Designing a nanobody against phosphoribosylglycinamide formyltransferase

The target is phosphoribosylglycinamide formyltransferase from Actinomycetes, possibly a single domain of it.

Target sequence: MTGTPPRDRVVKIVGDLPEATASGDQHLTLAVRKKTFGYFLDDHHGDGIVGVALKAAAGEQDALVRSDPSRYYVPSYLGSKGWVGVRLDVDGVDWGEVRELITEAYRLQAPRTLLRQLSEHS

Starting nanobody, numbered sequentially along the chain like the target: QVQLVETGGGLVQPGGSLKLSCAASGSTFGIYRMGWYRQAPGKQRELVATMRRKRPLYSEDSVKGRFTISRDNAKNTVYLQMNSLKPEDTAVYYCNAFSYDGEYQEYWGQGTQVTVSS

Backbone model:
Amino acid sequence: MTGTPPRDRVVKIVGDLPEATASGDQHLTLAVRKKTFGYFLDDHHGDGIVGVALKAAAGEQDALVRSDPSRYYVPSYLGSKGWVGVRLDVDGVDWGEVRELITEAYRLQAPRTLLRQLSEHS
Amino acid sequence: QVQLVETGGGLVQPGGSLKLSCAASGSTFGIYRMGWYRQAPGKQRELVATMRRKRPLYSEDSVKGRFTISRDNAKNTVYLQMNSLKPEDTAVYYCNAFSYDGEYQEYWGQGTQVTVSS
Repeated sequence: MTGTPPRDRVVKIVGDLPEATASGDQHLTLAVRKKTFGYFLDDHHGDGIVGVALKAAAGEQDALVRSDPSRYYVPSYLGSKGWVGVRLDVDGVDWGEVRELITEAYRLQAPRTLLRQLSEHS
Repeated sequence: QVQLVETGGGLVQPGGSLKLSCAASGSTFGIYRMGWYRQAPGKQRELVATMRRKRPLYSEDSVKGRFTISRDNAKNTVYLQMNSLKPEDTAVYYCNAFSYDGEYQEYWGQGTQVTVSS
């Protein structure tokens, strides 16, 4: 219960990405130019997990889950598309890592012109 | 098309250090992971360490604490700092990169020989 709620931190991270939006209420859709790259999910389908489900490049879901299954998981429905879940309801969440993974998901959907803006400001 | 060029290999005494570099050139915009593999004579190639754009992702247990992977994104270069080298670290070290720019691609370097011998 310390610090800013995970939902608000996700909104802040997305707000730093060119033309990205986080929209919804309990659950958030993370999108750029109407293309979804992630979801903030709070107890989605009663799974008891607060996290983000993120678009991931080929091979990255498996690599992340194997590296630390206490932090990364295969999300329902989206897991078959290679998306990766990141837990935000554990002690010691690394918000720098979460920002990086949200940014990588954004890179997979955003047009090249926006990616150039990201490089200039990062 | 991405080309990977490894440098920094050589002959070193046990306990010594080497720093490997792998420079990526060409269409490097989409590279999202780079890493190092090694292959000793008569053995299968094994992952040593791998790194996402800004963070290390994994290193093999036998090298933890001795090898450090790092990356300079401005130069599209990944490094492997190898300390406390042992004879069993003798191998050809290969750089590897995964890229996405509308299509997924995997690239390998030609390798650099590391020999740890007295």

All structures and outcomes here are computed predictions, and none has been checked by experiment.

What happens when the first step combines F29D, Y32F, K54S and Y100V? The binder's Phe29 rests on the target's Arg112 and Leu115, Tyr32 on target Ala57 and Glu60 with a hydrogen bond to the Ala58 backbone, Lys54 on target Glu100, and Tyr100 on target Leu108. The set is predicted to boost binding and becomes the parent sequence, the best design so far. The nanobody shifts: Asp29 grazes target Arg107, Ser119 and Ser122, Phe32 adds target Glu104, Ser54 makes only light contact, and Val100 meets target Arg107 and Leu108. Binder Arg52 gains salt bridges to target Glu60 and Glu104, while binder Arg53 leaves target Glu104 and the like-charged Arg107. Better charge matching may explain the gain, though no single substitution can be credited.

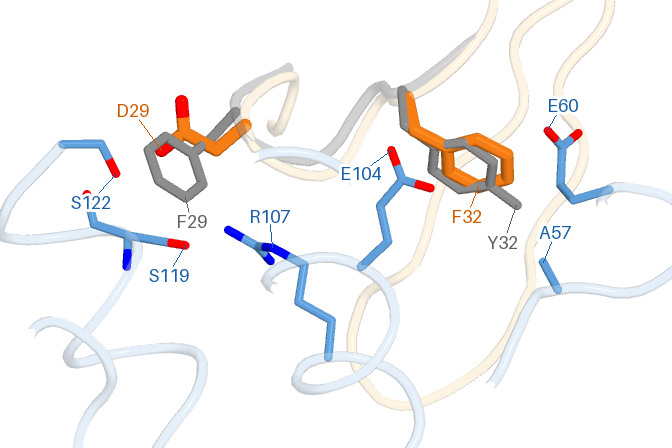
Y32F and F29D near target Glu60, Glu104 and Arg107, with the old binder laid onto the new pose, old side chains gray, new ones orange and target residues blue. Here and below, any dashes link polar atoms that lie close in one sampled model; a bond that most other predictions lack is treated as absent in the text.

What does G30I do in CDR1, the first binding loop, where Gly30 only brushes the target's Arg107? The modelled interaction gets stronger, and Ile30 is kept. It touches target Arg107 and Ser119 lightly, but elsewhere binder Val100 reaches target Glu104, and binder Asp101 pairs with target Arg107 and packs against Leu115. Replacing flexible glycine with a branched side chain may help seat the surrounding loops.

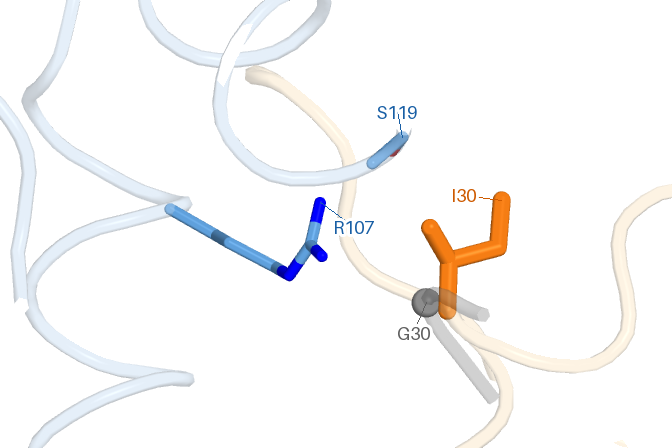
G30I beside target Arg107 and Ser119.

How do Y58F, F98A and E103Y fare together? Binder Tyr58 lies against the target's Ala63 and Arg66, while Phe98 and Glu103 have no lasting contact. The trio is predicted to boost binding and joins the parent sequence. Phe58 and Ala98 stay off the target, Tyr103 skims target Leu108 and Arg112, and some packing elsewhere is lost. These contacts do not explain the gain.

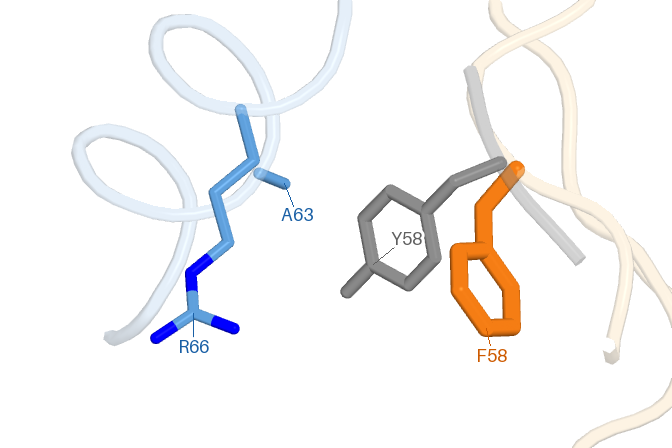
Y58F with target Ala63 and Arg66.

What about V100S in CDR3, where the binder's Val100 nestles against target Glu104, Arg107 and Leu108? The modelled interaction gets much weaker, so the parent sequence stands. Ser100 holds only Leu108, and binder Arg52 and Arg55 lose their bonds to target Glu97 and Tyr72, respectively. Serine is probably too small and polar to cover the leucine and the hydrocarbon stems of its charged neighbours.

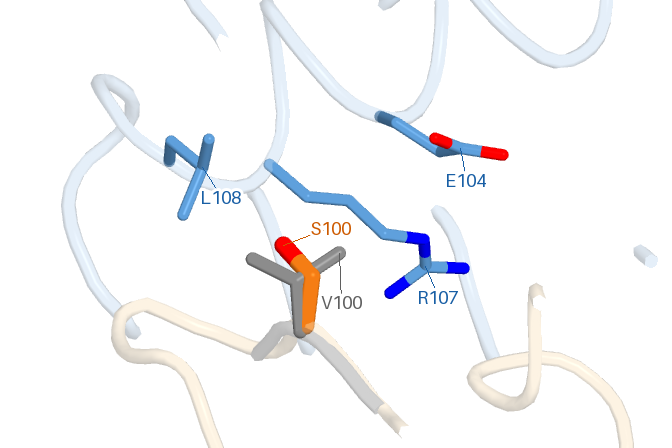
V100S among target Glu104, Arg107 and Leu108.

How does V100D compare, placing an acid against the same target Glu104, Arg107 and Leu108? It is predicted to diminish binding sharply, and no reliable binding arrangement emerges. Although Arg107 offers an opposite charge, aspartate would likely be costly to bury beside Glu104 and Leu108.

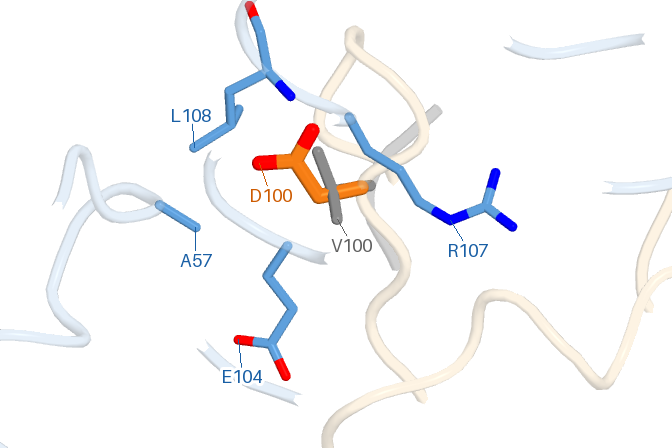
V100D laid onto the parent's pose near target Glu104, Arg107 and Leu108.

What follows from I30L, R33K, R52I and G102N? Binder Ile30 grazes target Arg107 and Ser119, and Arg33 pairs with target Glu60. Arg52 forms salt bridges with target Glu60, Glu97, Glu100 and Glu104, and Gly102 hydrogen-bonds to target Arg107, backbone to backbone. The modelled interaction gets far weaker. The nanobody docks differently, with Lys33 bridging target Glu60 and Glu104, Ile52 resting on target Glu97, Leu30 out of contact and Asn102 brushing another patch. Removing the positive charge amid those glutamates is a plausible cause, though it is not isolated.

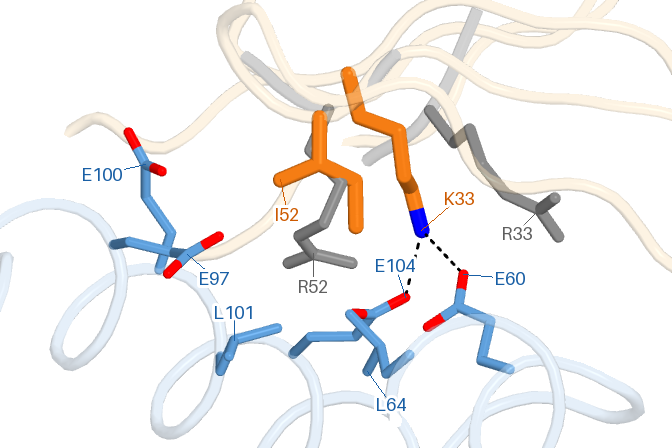
R52I and R33K with target Glu60, Glu97, Glu100 and Glu104.

Where do D29G, L57Y and G102N lead? In the parent sequence, Asp29 now has a salt bridge to target Arg107 and a hydrogen bond to Ser119, Leu57 skims the target helix from Glu60 to Ser67, and Gly102 bonds to the target's Arg107 backbone. Predicted binding diminishes greatly, and the complex cannot be placed with confidence. Loss of the aspartate's bonds or crowding by tyrosine could each contribute.

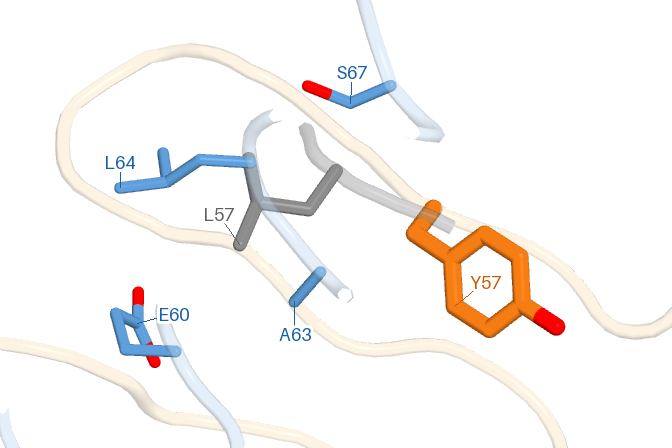
L57Y laid onto the parent's pose beside target Glu60, Ala63, Leu64 and Ser67.

And G102Q alone, at the binder glycine that bonds to the backbone of target Arg107? Predicted binding is essentially unchanged, and the parent sequence keeps glycine. Gln102 makes the same hydrogen bond, presumably because that bond needs no particular side chain.

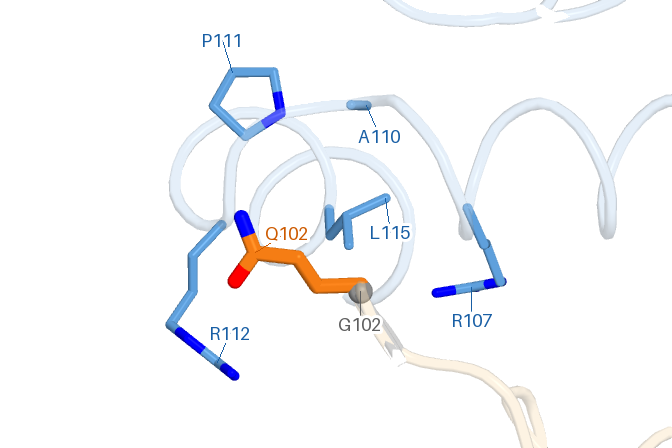
G102Q near target Arg107, Pro111, Arg112 and Leu115.

What comes of D29Y, F32Y and Y103S? Binder Asp29 holds target Arg107 and Ser119, Phe32 lies on target Ala57, Glu60 and Glu104, and Tyr103 brushes target Leu108 and Arg112. The step is predicted to diminish binding steeply, with no dependable docking. Tyrosine cannot replace the charge of Asp29, which may be part of the reason.

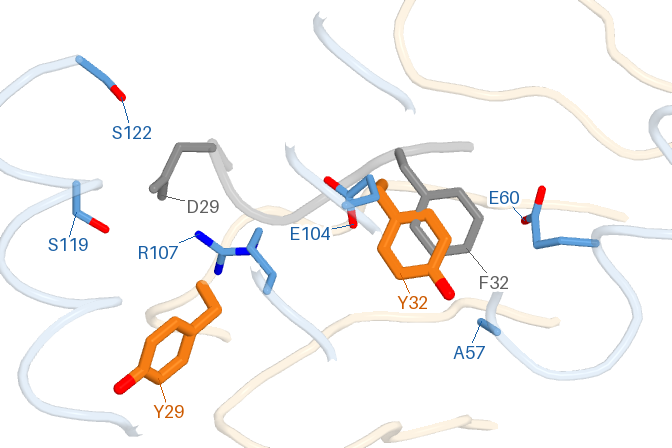
F32Y and D29Y with target Ala57, Glu60, Glu104, Arg107 and Ser119.

How does the nanobody respond to I30G, F32Y, F58I and S99A? Its Ile30 lightly touches target Arg107 and Ser119, Phe32 covers target Ala57, Glu60 and Glu104, and Phe58 and Ser99 make no persistent contact. The modelled interaction gets much weaker. Tyr32 keeps the same partners, Ile58 meets target Ala63, Gly30 grazes target Arg107 and Ala99 stays clear. However, binder Asp29 and Asp101 both lose their salt bridges to Arg107, which may account for the decline.

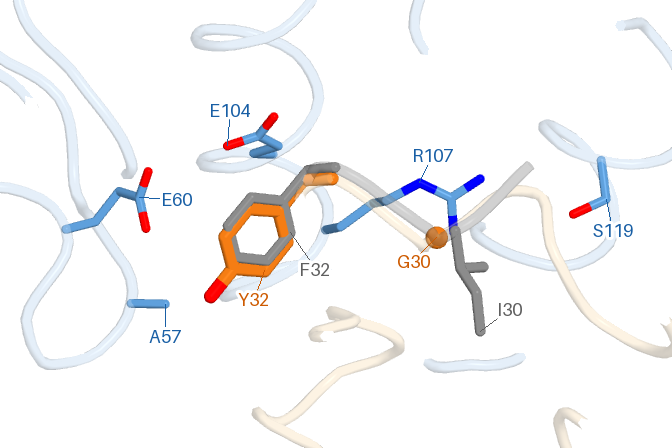
F32Y and I30G near target Glu60, Glu104, Arg107 and Ser119.

What is the effect of R52K, R55H and Y104L? Binder Arg52 sits among the target's glutamates, Arg55 pairs with target Glu97 and hydrogen-bonds to Ser67 and Tyr72, and Tyr104 rests on target Ala57. Predicted binding diminishes heavily, leaving no trustworthy arrangement. Lysine keeps the charge but lacks arginine's broad hydrogen-bonding head, and histidine is shorter and mostly neutral, so both may serve this acidic patch poorly.

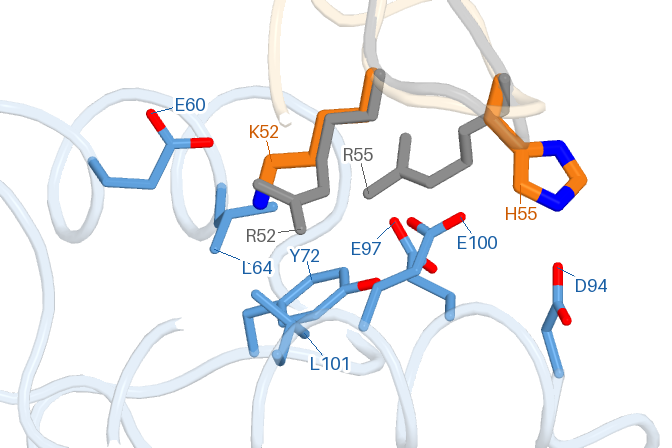
R52K and R55H laid onto the parent's pose near target Glu60, Tyr72, Glu97 and Glu100.

What if D29F, I30G, S54K and V100Y restore the starting residues at those positions? Binder Asp29 and Ile30 face target Arg107 and Ser119, Ser54 skims target Asp94, Glu97 and Glu100, and Val100 fits against target Glu104, Arg107 and Leu108. The modelled interaction gets far weaker, and its geometry is uncertain. The step probably strips support from around Arg107, and tyrosine may be too bulky for the valine's site.

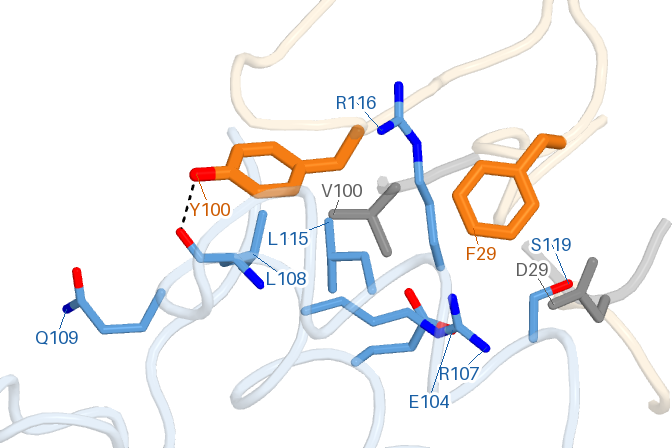
V100Y and D29F with target Glu104, Arg107, Leu108 and Ser119.

How do D29S, R33Y and Y103V play out? Binder Asp29 pairs with target Arg107, Arg33 pairs with target Glu60, and Tyr103 is in light contact with target Leu108 and Arg112. They are predicted to diminish binding greatly, and no convincing complex appears. Neither serine nor tyrosine can supply the lost salt bridges, a likely contributor.

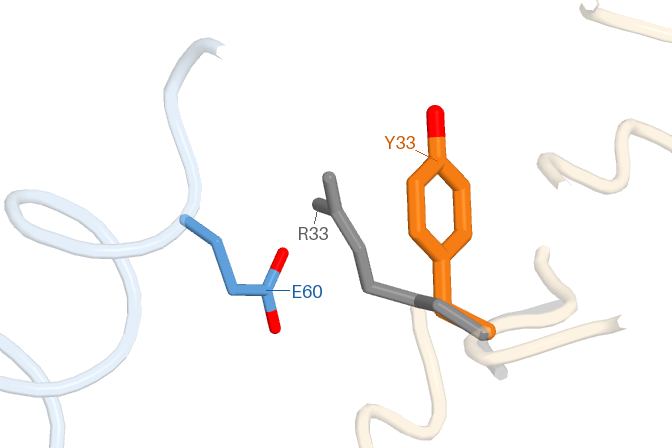
R33Y laid onto the parent's pose beside target Glu60.

What happens with I30L, R53I, L57F and Y104N? Binder Ile30 grazes target Arg107 and Ser119, Arg53 leans on target Glu100, Leu57 skims the helix around target Leu64, and Tyr104 touches target Ala57. The modelled interaction gets much weaker, without a credible placement. Losing a positive charge near the acidic patch might matter, but the cause is unresolved.

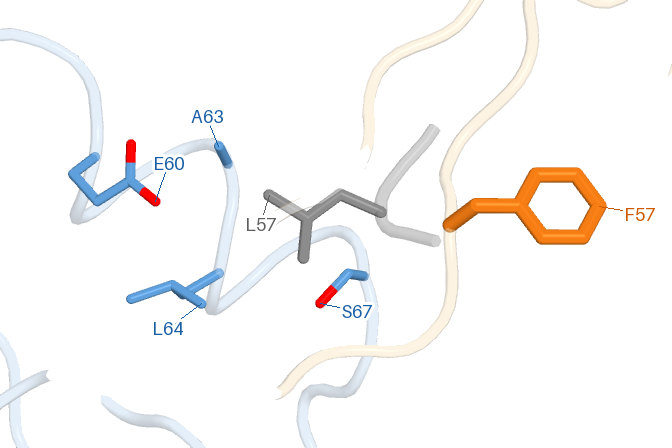
L57F laid onto the parent's pose near target Glu60, Ala63, Leu64 and Ser67.

What does I30G do by itself, given the isoleucine's light touch on target Arg107 and Ser119? It is predicted to diminish binding. Gly30 still brushes Arg107, but binder Asp29 loses its salt bridge there. As with the earlier G30I step, this suggests that isoleucine helps mainly by positioning other residues.

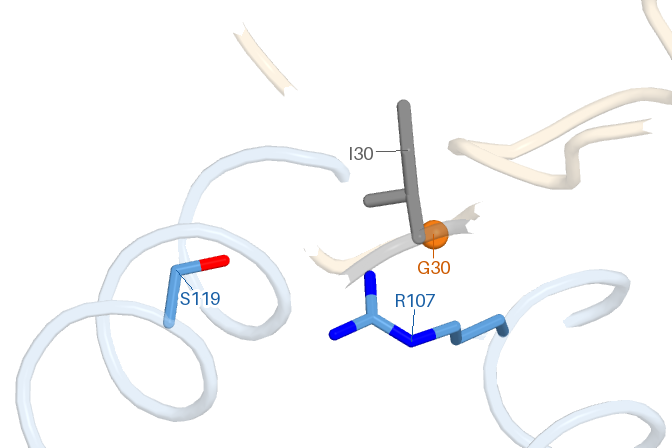
I30G beside target Arg107 and Ser119.

How about F32I, R52E, L57M and D101G? Binder Phe32 packs against target Ala57, Glu60 and Glu104, Arg52 bridges the target's glutamates, Leu57 lies loosely by target Leu64, and Asp101 pairs with target Arg107. Predicted binding diminishes sharply, and the docking becomes unreliable. Glu52 would likely be repelled by the acidic patch, although the other substitutions may share responsibility.

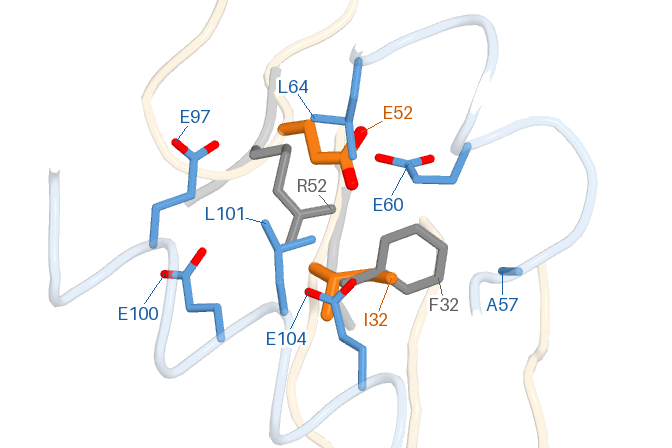
R52E and F32I laid onto the parent's pose among target Ala57, Glu60, Glu97, Glu100 and Glu104.

What results from R52N, R53H and G102D? Binder Arg52 engages the target's glutamates, Arg53 rests on target Glu100, and Gly102 bonds to the backbone of target Arg107. The modelled interaction gets far weaker, with no well-defined complex. Removing positive charge and adding an acid probably suits this largely acidic surface badly.

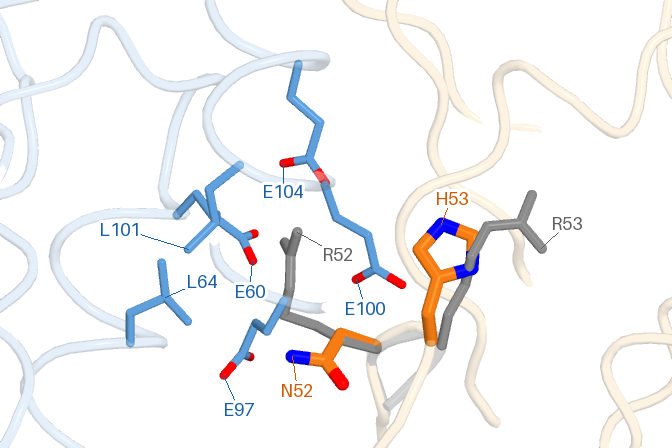
R52N and R53H laid onto the parent's pose near target Glu60, Glu97, Glu100 and Glu104.

What does D101G do alone, where the binder's aspartate pairs with target Arg107? The substitution is predicted to diminish binding. Gly101 merely brushes target Leu115, and binder Arg52 loses its salt bridge to target Glu97. The aspartate seems both to anchor CDR3 and to steady the wider interface.

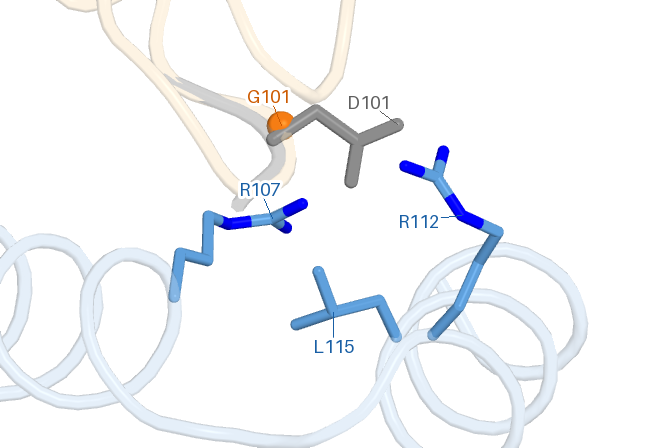
D101G with target Arg107, Arg112 and Leu115.

Where do D29F, I30G and Y103E leave the design? Binder Asp29 bonds to target Arg107 and Ser119, Ile30 grazes both, and Tyr103 skims target Leu108 and Arg112. The modelled interaction gets much weaker. Phe29 packs on Ser119 and bonds to Arg107 through a backbone hydrogen bond, Gly30 brushes Arg107, and Glu103 has no stable partner. Binder Phe32 also leaves target Ala57, and Arg52 loses target Glu97 and Glu100, suggesting that changes at one edge loosen the centre.

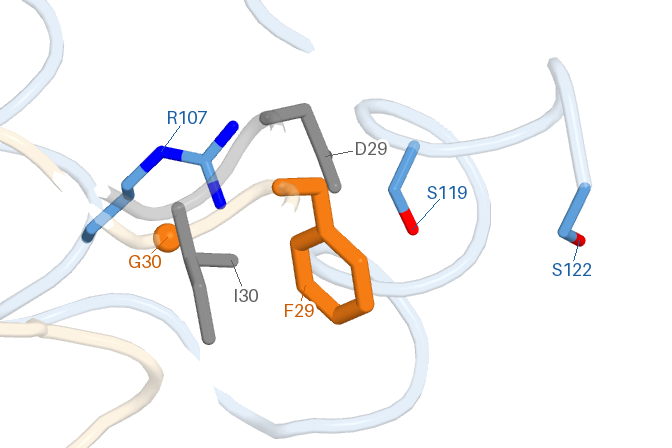
D29F and I30G near target Arg107, Ser119 and Ser122.

The best design overall carries F29D, G30I, Y32F, K54S, Y58F, F98A, Y100V and E103Y. It is predicted to bind far more strongly than the starting nanobody, with a confidently modelled interface.

Final sequence: QVQLVETGGGLVQPGGSLKLSCAASGSTDIIFRMGWYRQAPGKQRELVATMRRSRPLFSEDSVKGRFTISRDNAKNTVYLQMNSLKPEDTAVYYCNAASVDGYYQEYWGQGTQVTVSS

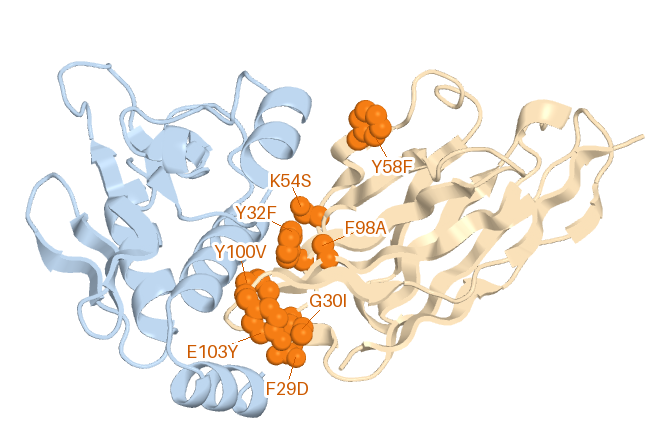
The final complex, with the target pale blue, the binder pale orange and side chains that differ from the start as orange spheres.

The predictions favor positive charge facing the target's Glu60, Glu97, Glu100 and Glu104, supplied by binder Arg52 with Arg33 and Arg55 alongside, though these arginines were only replaced in combinations. Target Arg107 favors acidic partners at binder positions 29 and 101, apparently supported by Ile30. A compact hydrophobic valine at binder position 100 suits the site beside target Leu108, and binder Phe32 covers target Ala57, Glu60 and Glu104. Binder position 102 contributes through its backbone and accepts glycine or glutamine. The predictions argue against serine or aspartate at binder position 100, glycine at 30 or 101, and combinations that remove Asp29 or the arginines facing the acidic patch.